# Editing a minibinder against EspC, round by round

The target is the excreted virulence factor EspC (Type VII ESX diderm) from Pseudonocardia, or possibly one domain of it.

Target sequence: MSDLGEVRAVLAGVAEQLGSAYQQAGIARARLEDAVAVLDGLGEQHSEPLVPAELLQATEELERGLGLITGGASAVADIDARL

Starting binder sequence: DDDDDDDDIIEEIRKLIKLISKLFRKFFSGGDDPGSEELLKEILKLIRKLFKKVDKNDKLKKILKRLLEALEEITEAAEKLSIFRAVINFRR

Every structure and outcome here was predicted by computer, and none has been tested in the lab.

## Round 1: R25Y and R85I

With R25Y and R85I together, predicted affinity decreased sharply. R25, on the binder's first helix, had formed a salt bridge with the target's E61. Tyrosine still lay against that glutamate but offered no opposite charge. On the third helix, R85 had grazed the target's L68, whereas isoleucine made no lasting contact.

The binder's F24 and F28 also lost their packing against target E61 and L68, respectively. Giving up a polar partner for E61 may have hurt, though neither edit was tried alone. The starting design remained the baseline.

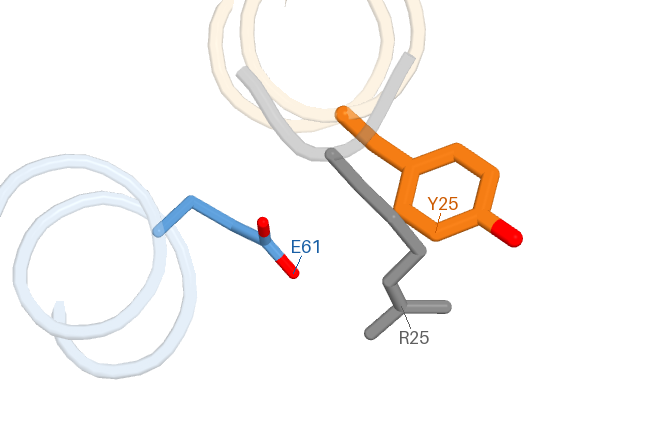
R25Y beside the target's E61, with the old side chain in gray, the new one in orange and target residues in blue. The close-ups each come from a single predicted structure, whose polar contacts are dashed; the text follows the consensus of the predictions, so the two can differ.

## Round 2: L67F and E73D

The pair L67F and E73D underperformed badly in silico and was dropped. Binder L67 had only brushed the target's L32 and A35. E73, also on the third helix, had hydrogen-bonded to target Q24 while resting against I27 and A28. Aspartate keeps the charge but is one carbon shorter, so it may have fallen short of Q24. The variant could not be placed reliably on the target, leaving that idea unconfirmed.

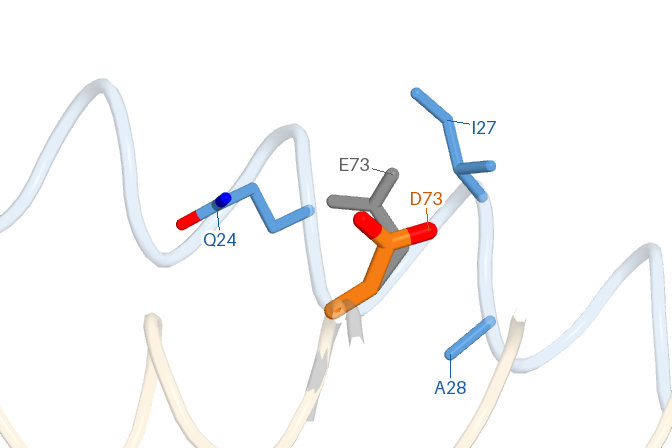
E73D with the target's Q24, I27 and A28.

## Round 3: E73M, E76K and F84A

Combining E73M, E76K and F84A was predicted to diminish binding greatly. Both binder glutamates had hydrogen-bonded to the target's Q24, and F84 had covered a nonpolar patch formed by target V14, L18, G72 and V76. Methionine is a poor hydrogen-bond partner, lysine reverses the charge, and alanine removes the ring. Disturbing both partners of Q24 was a plausible cause, but no trustworthy complex emerged to show it. The baseline stood.

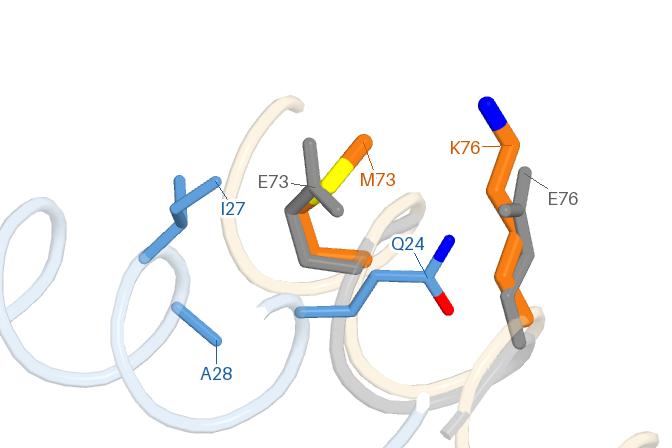
E73M and E76K with the target's Q24, I27 and A28.

## Round 4: D3E

The predicted effect of D3E was neutral. Position 3 lay at the acidic start of the binder's first helix, where neither aspartate nor the slightly longer glutamate held a contact with the target. The edit was not kept.

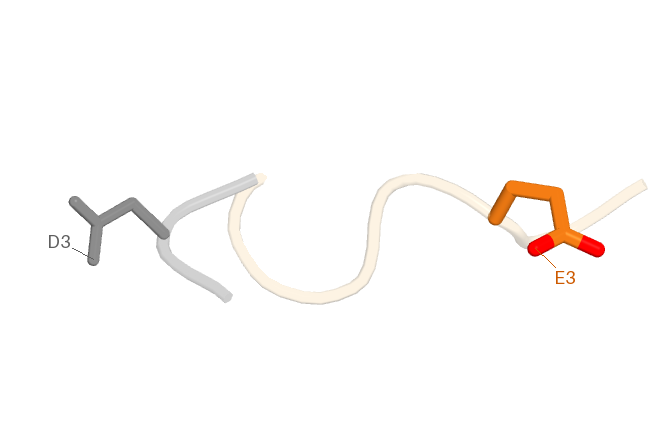
D3E, with the old binder laid onto the new pose and no target residue near enough to draw.

## Round 5: V87D

V87D was far inferior by the score. Near the end of the binder's third helix, V87 had packed against the target's V10, and with aspartate there the binding arrangement became uncertain. A charged group pays a price for leaving water, and a valine surface offers nothing in return, which probably explains the result. The baseline kept its valine.

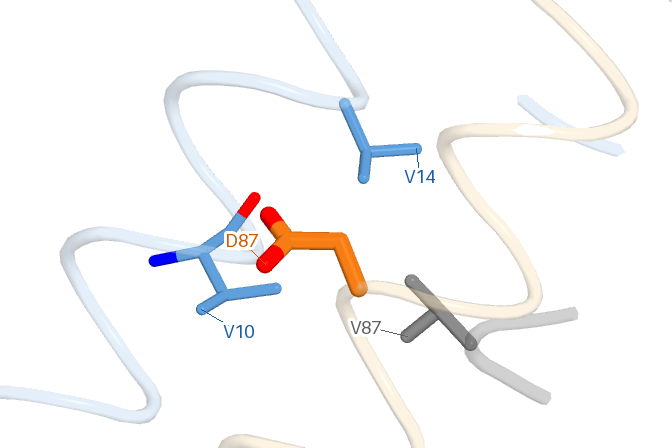
V87D near the target's V10 and V14, with the variant laid onto the earlier design's pose.

## Round 6: R85H

R85H left predicted affinity essentially unchanged. The binder's arginine had made only glancing contact with target L68, and histidine had no persistent partner. Far away, binder I10 lost its packing on target L50. Neither contact seemed to matter much, and the edit was set aside.

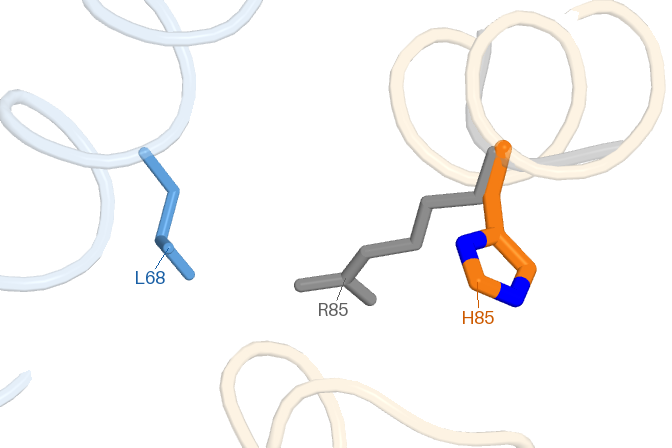
R85H near the target's L68.

## Round 7: R66L

On its own, R66L was predicted to boost binding. R66, on the binder's third helix, had formed a salt bridge with the target's D34, but it had also held its positive charge close to target R31. Leucine kept the packing against both residues and extended it to target A35.

Relief from repulsion, along with more nonpolar contact, apparently outweighed the lost salt bridge and a lost contact between binder E73 and target A28. A salt bridge is best judged together with the charges around it. R66L entered the baseline.

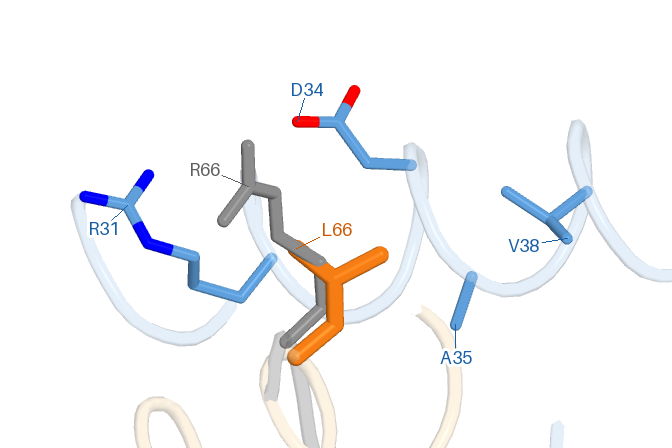
R66L among the target's R31, D34, A35 and V38.

## Round 8: D3E

Tried on the updated baseline, D3E performed about equally in silico. Once more, neither side chain at binder position 3 engaged the target consistently, and aspartate stayed.

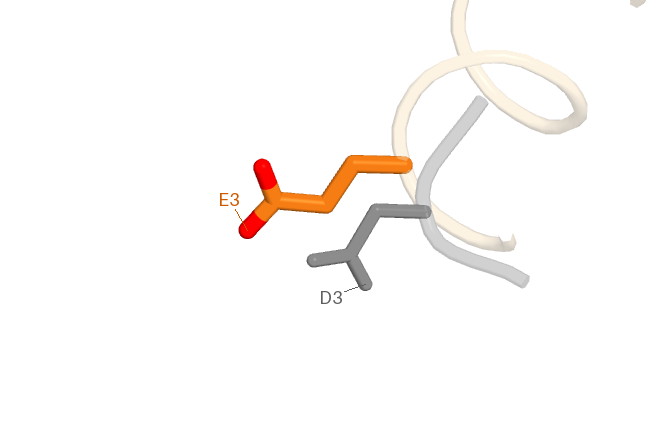
D3E, with no target residue close enough to be shown.

## Round 9: K18Y, A70F and R91M

The predicted effect of K18Y, A70F and R91M was strongly negative. In the baseline, binder K18 had rested on target E54, A70 on target A28 and L32, and R91 on target I79. The variant gave no dependable structure to compare. Crowding at position 70 was a reasonable suspicion, since a phenyl ring needs much more room than a methyl group, but two positive charges disappeared at the same time. All three edits were discarded.

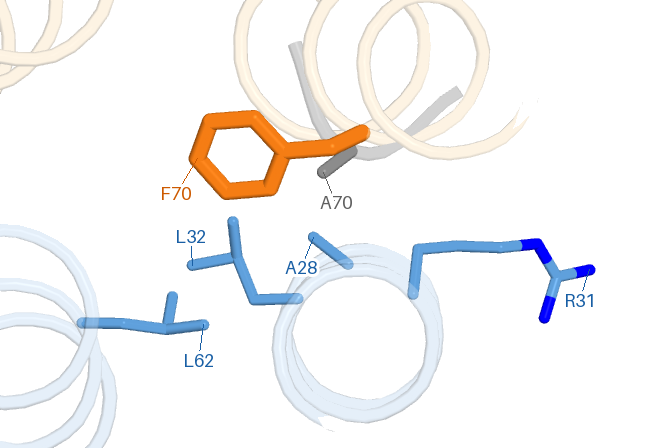
A70F with the target's A28, R31, L32 and L62.

## Round 10: S21R and G30N

Predicted affinity increased with S21R and G30N. Serine 21, on the binder's first helix, had touched the target's A58, and the longer arginine lay across Q57 as well. It also brought a positive charge to a target helix carrying E54 and E61. Position 30, in a binder loop, had no stable contact as either glycine or asparagine.

The contacts pointed to S21R as the likelier contributor, although an effect of G30N on the loop could not be excluded. Both were carried forward.

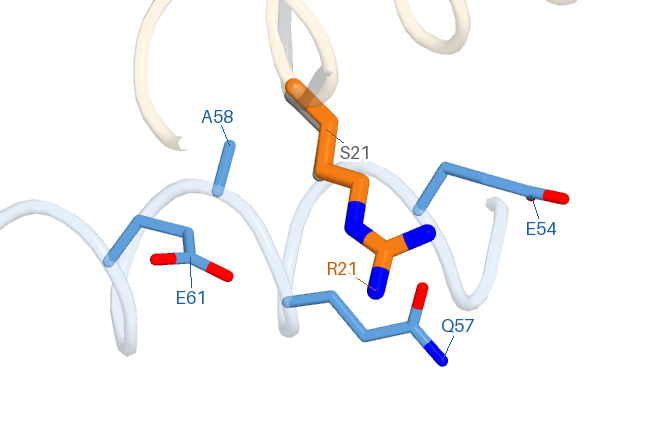
S21R with the target's E54, Q57, A58 and E61.

## Round 11: V87L

V87L was level with the baseline by the score. Binder V87 had by now been packing against both V10 and V14 of the target, while leucine merely skimmed V14. Set beside the aspartate in round 5, this suggested that nonpolar character mattered more here than an exact fit. Valine was retained.

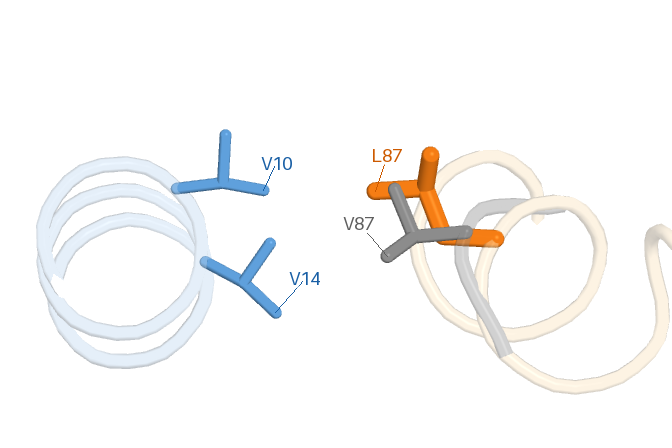
V87L beside the target's V10 and V14.

## Round 12: A70V and K80F

A70V with K80F was predicted to diminish binding substantially. Valine at binder position 70 kept the contacts with target A28 and L32 and also reached R31. Phenylalanine at 80 lay against target Q17, S20 and A21 as lysine had, but its ring could not replace the hydrogen bonds to S20 and Q24.

The interface shifted elsewhere too. Binder K18 gained a salt bridge to target E54, and binder R21 a hydrogen bond to target Q57. However, binder F28 and L81 both came away from target L68, and F28 lost its backbone hydrogen bond to target R64. Extra bulk at 70, missing hydrogen bonds at 80, or both could have been responsible. Neither edit was adopted.

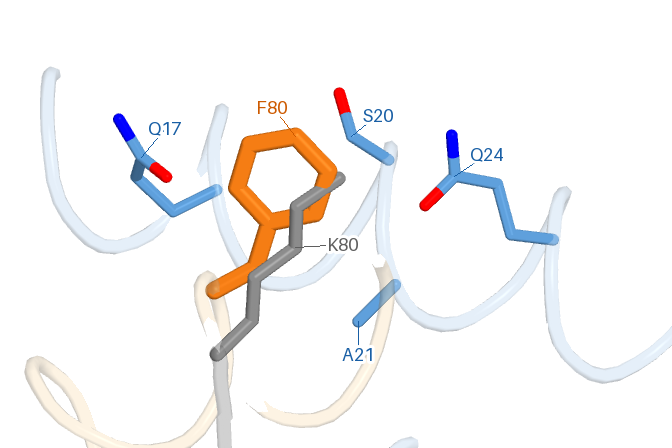
K80F with the target's Q17, S20, A21 and Q24.

## Round 13: K18R and F84A

K18R and F84A together had no clear predicted effect. Arginine at binder position 18 sat on target E54 just as lysine had. Alanine at 84 kept only target L18 from the patch that the ring had covered, and binder V87 lost target V10.

Meanwhile, binder L81 picked up target I69 and binder I88 picked up target V76, so neighboring side chains may have compensated. This tolerance also made the glutamate edits the stronger suspects in round 3. The baseline did not change.

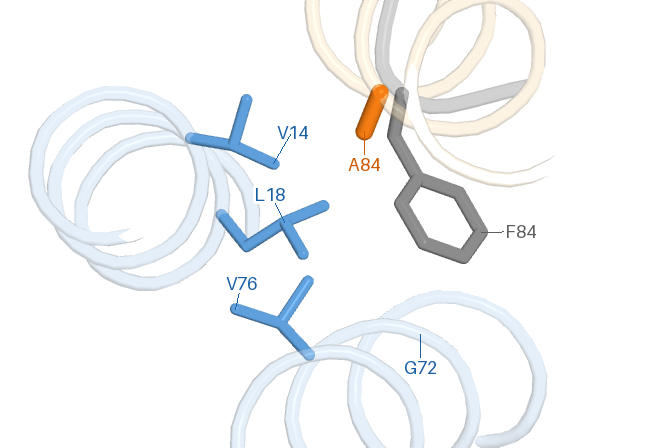
F84A facing the target's V14, L18, G72 and V76.

## Round 14: D3E

With D3E on this baseline, predicted affinity held steady. Binder position 3 still lacked a regular partner on the target. Binder F24 regained contact with target E61, to no evident benefit, and the edit was left out.

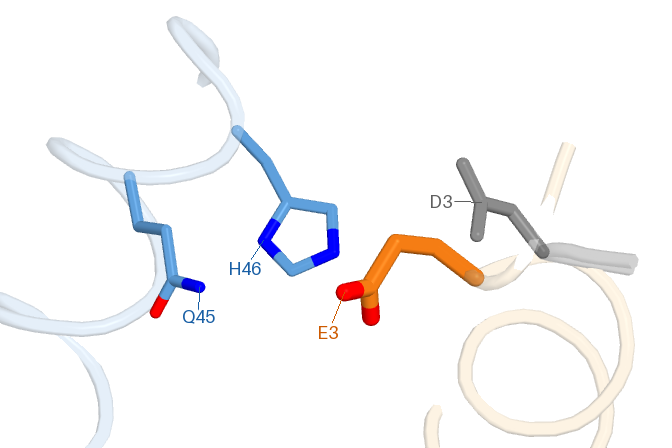
D3E with the target's Q45 and H46.

## Round 15: R14D, R25H and L67Y

The combination of R14D, R25H and L67Y outperformed the baseline in silico. Binder L67 had made only faint contact with the target's L32, A35 and L55, and the larger tyrosine packed properly against them. Binder R25 had by this stage been lying on target E61 without its earlier salt bridge, and histidine added a hydrogen bond there. Binder F24 also packed on E61.

At binder position 14, aspartate hardly reached target P52, which arginine had contacted, and binder I17 lost that proline too. A better-filled nonpolar patch and a polar partner for E61 were both plausible gains, though they could not be separated. All three edits joined the baseline.

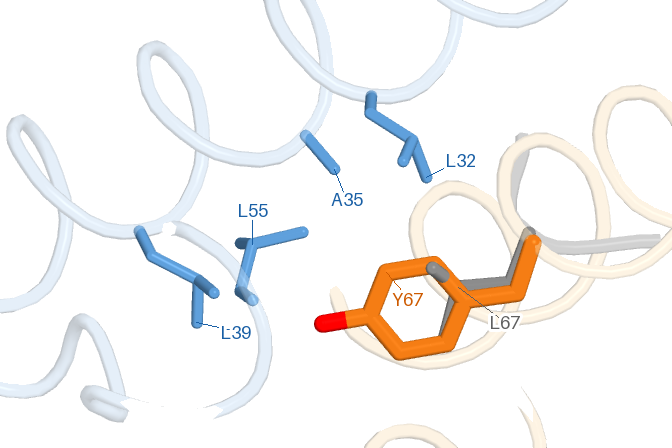
L67Y among the target's L32, A35, L39 and L55.

## Round 16: S29D, Y67I and F90I

S29D, Y67I and F90I produced a design that was inferior by the score. Isoleucine at binder position 67 only grazed target L32, giving up the tyrosine's packing on A35 and L55. Binder position 29 lost a faint contact with target R64, and position 90 had no steady contact before or after.

Binder R21 gained a salt bridge to target E54, while binder F24 slipped off target E61. The emptier space around position 67 seemed the most direct explanation for the decline, and the baseline was kept.

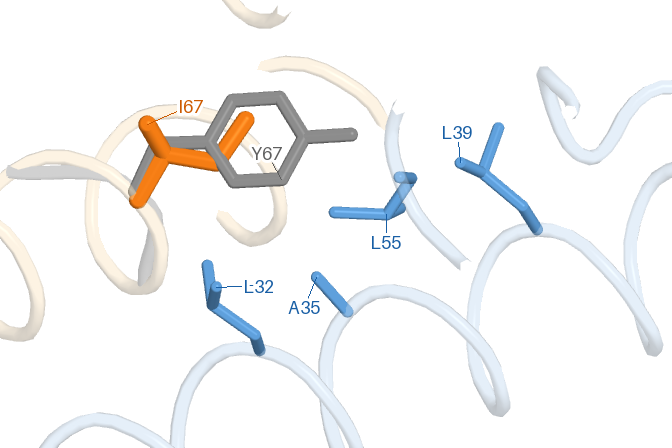
Y67I with the target's L32, A35, L39 and L55.

## Round 17: I17L, R21M and Y67F

Predicted affinity decreased steeply with I17L, R21M and Y67F. Leucine at binder position 17 kept target L55 but traded E54 for P52. Methionine at 21 preserved the packing on target Q57 and A58, yet could not form the salt bridge that arginine had by then made with E61. Phenylalanine at 67, lacking tyrosine's hydroxyl, held target L32 and A35 but no longer reached L55.

The edits looked modest, but each removed an interaction with the same target helix, and those losses may have added up. None was carried forward.

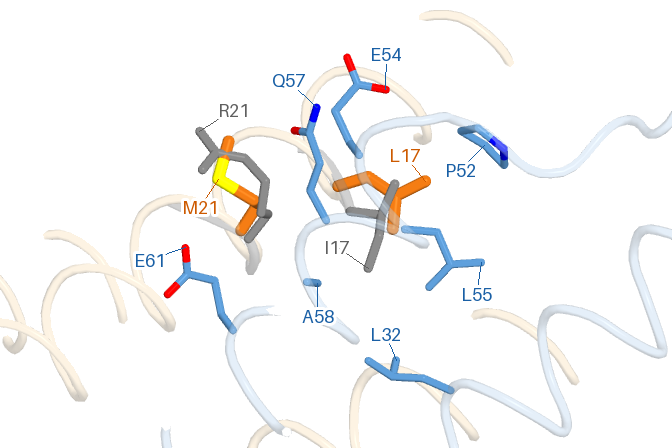
R21M and I17L with the target's L32, P52, E54, L55, Q57, A58 and E61.

## Round 18: D7L, D14R and V87L

D7L, D14R and V87L were predicted to leave binding about where it was. Binder position 7 stayed out of steady contact, and leucine at 87 again only skimmed target V14. Restoring arginine at binder position 14 recovered the packing on target P52 and added a salt bridge to E54. That this brought no net gain suggested position 14 had not been the main driver in round 15. The baseline was unchanged.

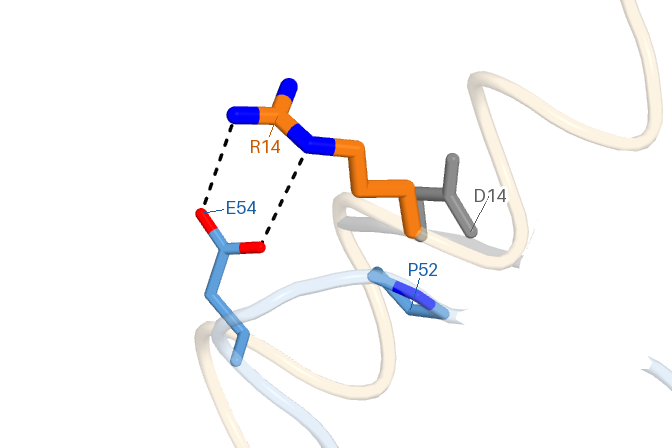
D14R beside the target's P52 and E54.

## Round 19: F28L, E76Y and L81H

The predicted effect of F28L, E76Y and L81H was heavily negative. Binder F28 had lain across target L62, G65 and L68, with a backbone hydrogen bond to R64. Binder E76 had hydrogen-bonded to target Q24, and binder L81 had lightly touched target L18, L68 and I69.

No reliable complex was obtained, so the cause remained open. A smaller side chain over G65, a lost carboxylate beside Q24 and a polar ring among nonpolar residues could each have contributed. The edits were dropped.

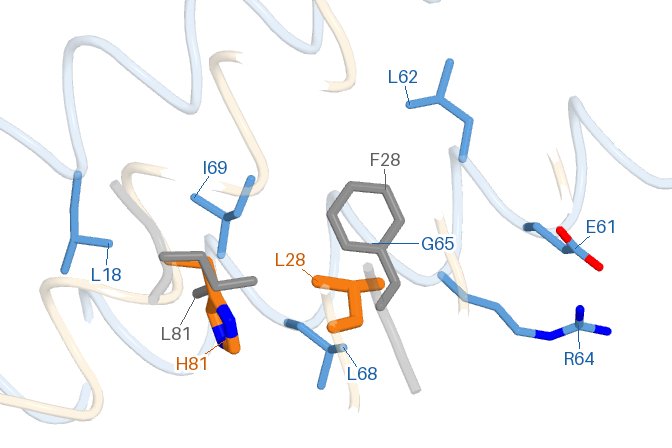
F28L and L81H with the target's L18, E61, L62, R64, G65, L68 and I69.

## The best design

The best design came from round 15 and carried R14D, S21R, R25H, G30N, R66L and L67Y. It was far superior to the start by the score, and its interface was predicted with confidence.

Final binder sequence: DDDDDDDDIIEEIDKLIKLIRKLFHKFFSNGDDPGSEELLKEILKLIRKLFKKVDKNDKLKKILKLYLEALEEITEAAEKLSIFRAVINFRR

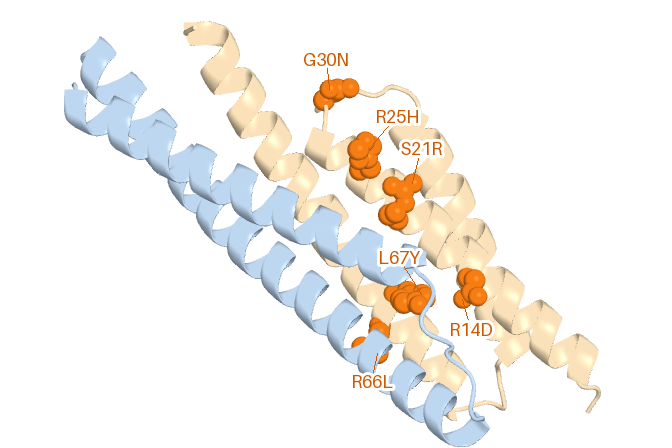
The final complex, with the target in pale blue, the binder in pale orange and the side chains that differ from the start as orange spheres.

## What this target wants from a binder

The predictions favored a nonpolar core with well-matched polar edges, carried by the binder's first and third helices. On the first, I17, F24 and F28 covered the target from E54 to L68. Long, positive R21 and hydrogen-bonding H25 suited the target's E61.

On the third helix, the predictions favored leucine at 66, beside target R31, and tyrosine at 67, reaching target L32, A35 and L55. Binder I63 and I74 added nonpolar packing and E69 paired with target R31, though these were never edited. Position 70 appeared to need a small side chain, and E73, E76 and K80 supplied hydrogen bonds to target Q24. Farther along, the predictions favored a nonpolar residue at 87, while the ring at 84 seemed dispensable.

The clearest things to avoid were aspartate facing the target's V10 and arginine crowding its R31. Designs that enlarged binder position 70, replaced Y67 or altered the partners of target Q24 also fared worse in the predictions, although that evidence always came from several edits made together.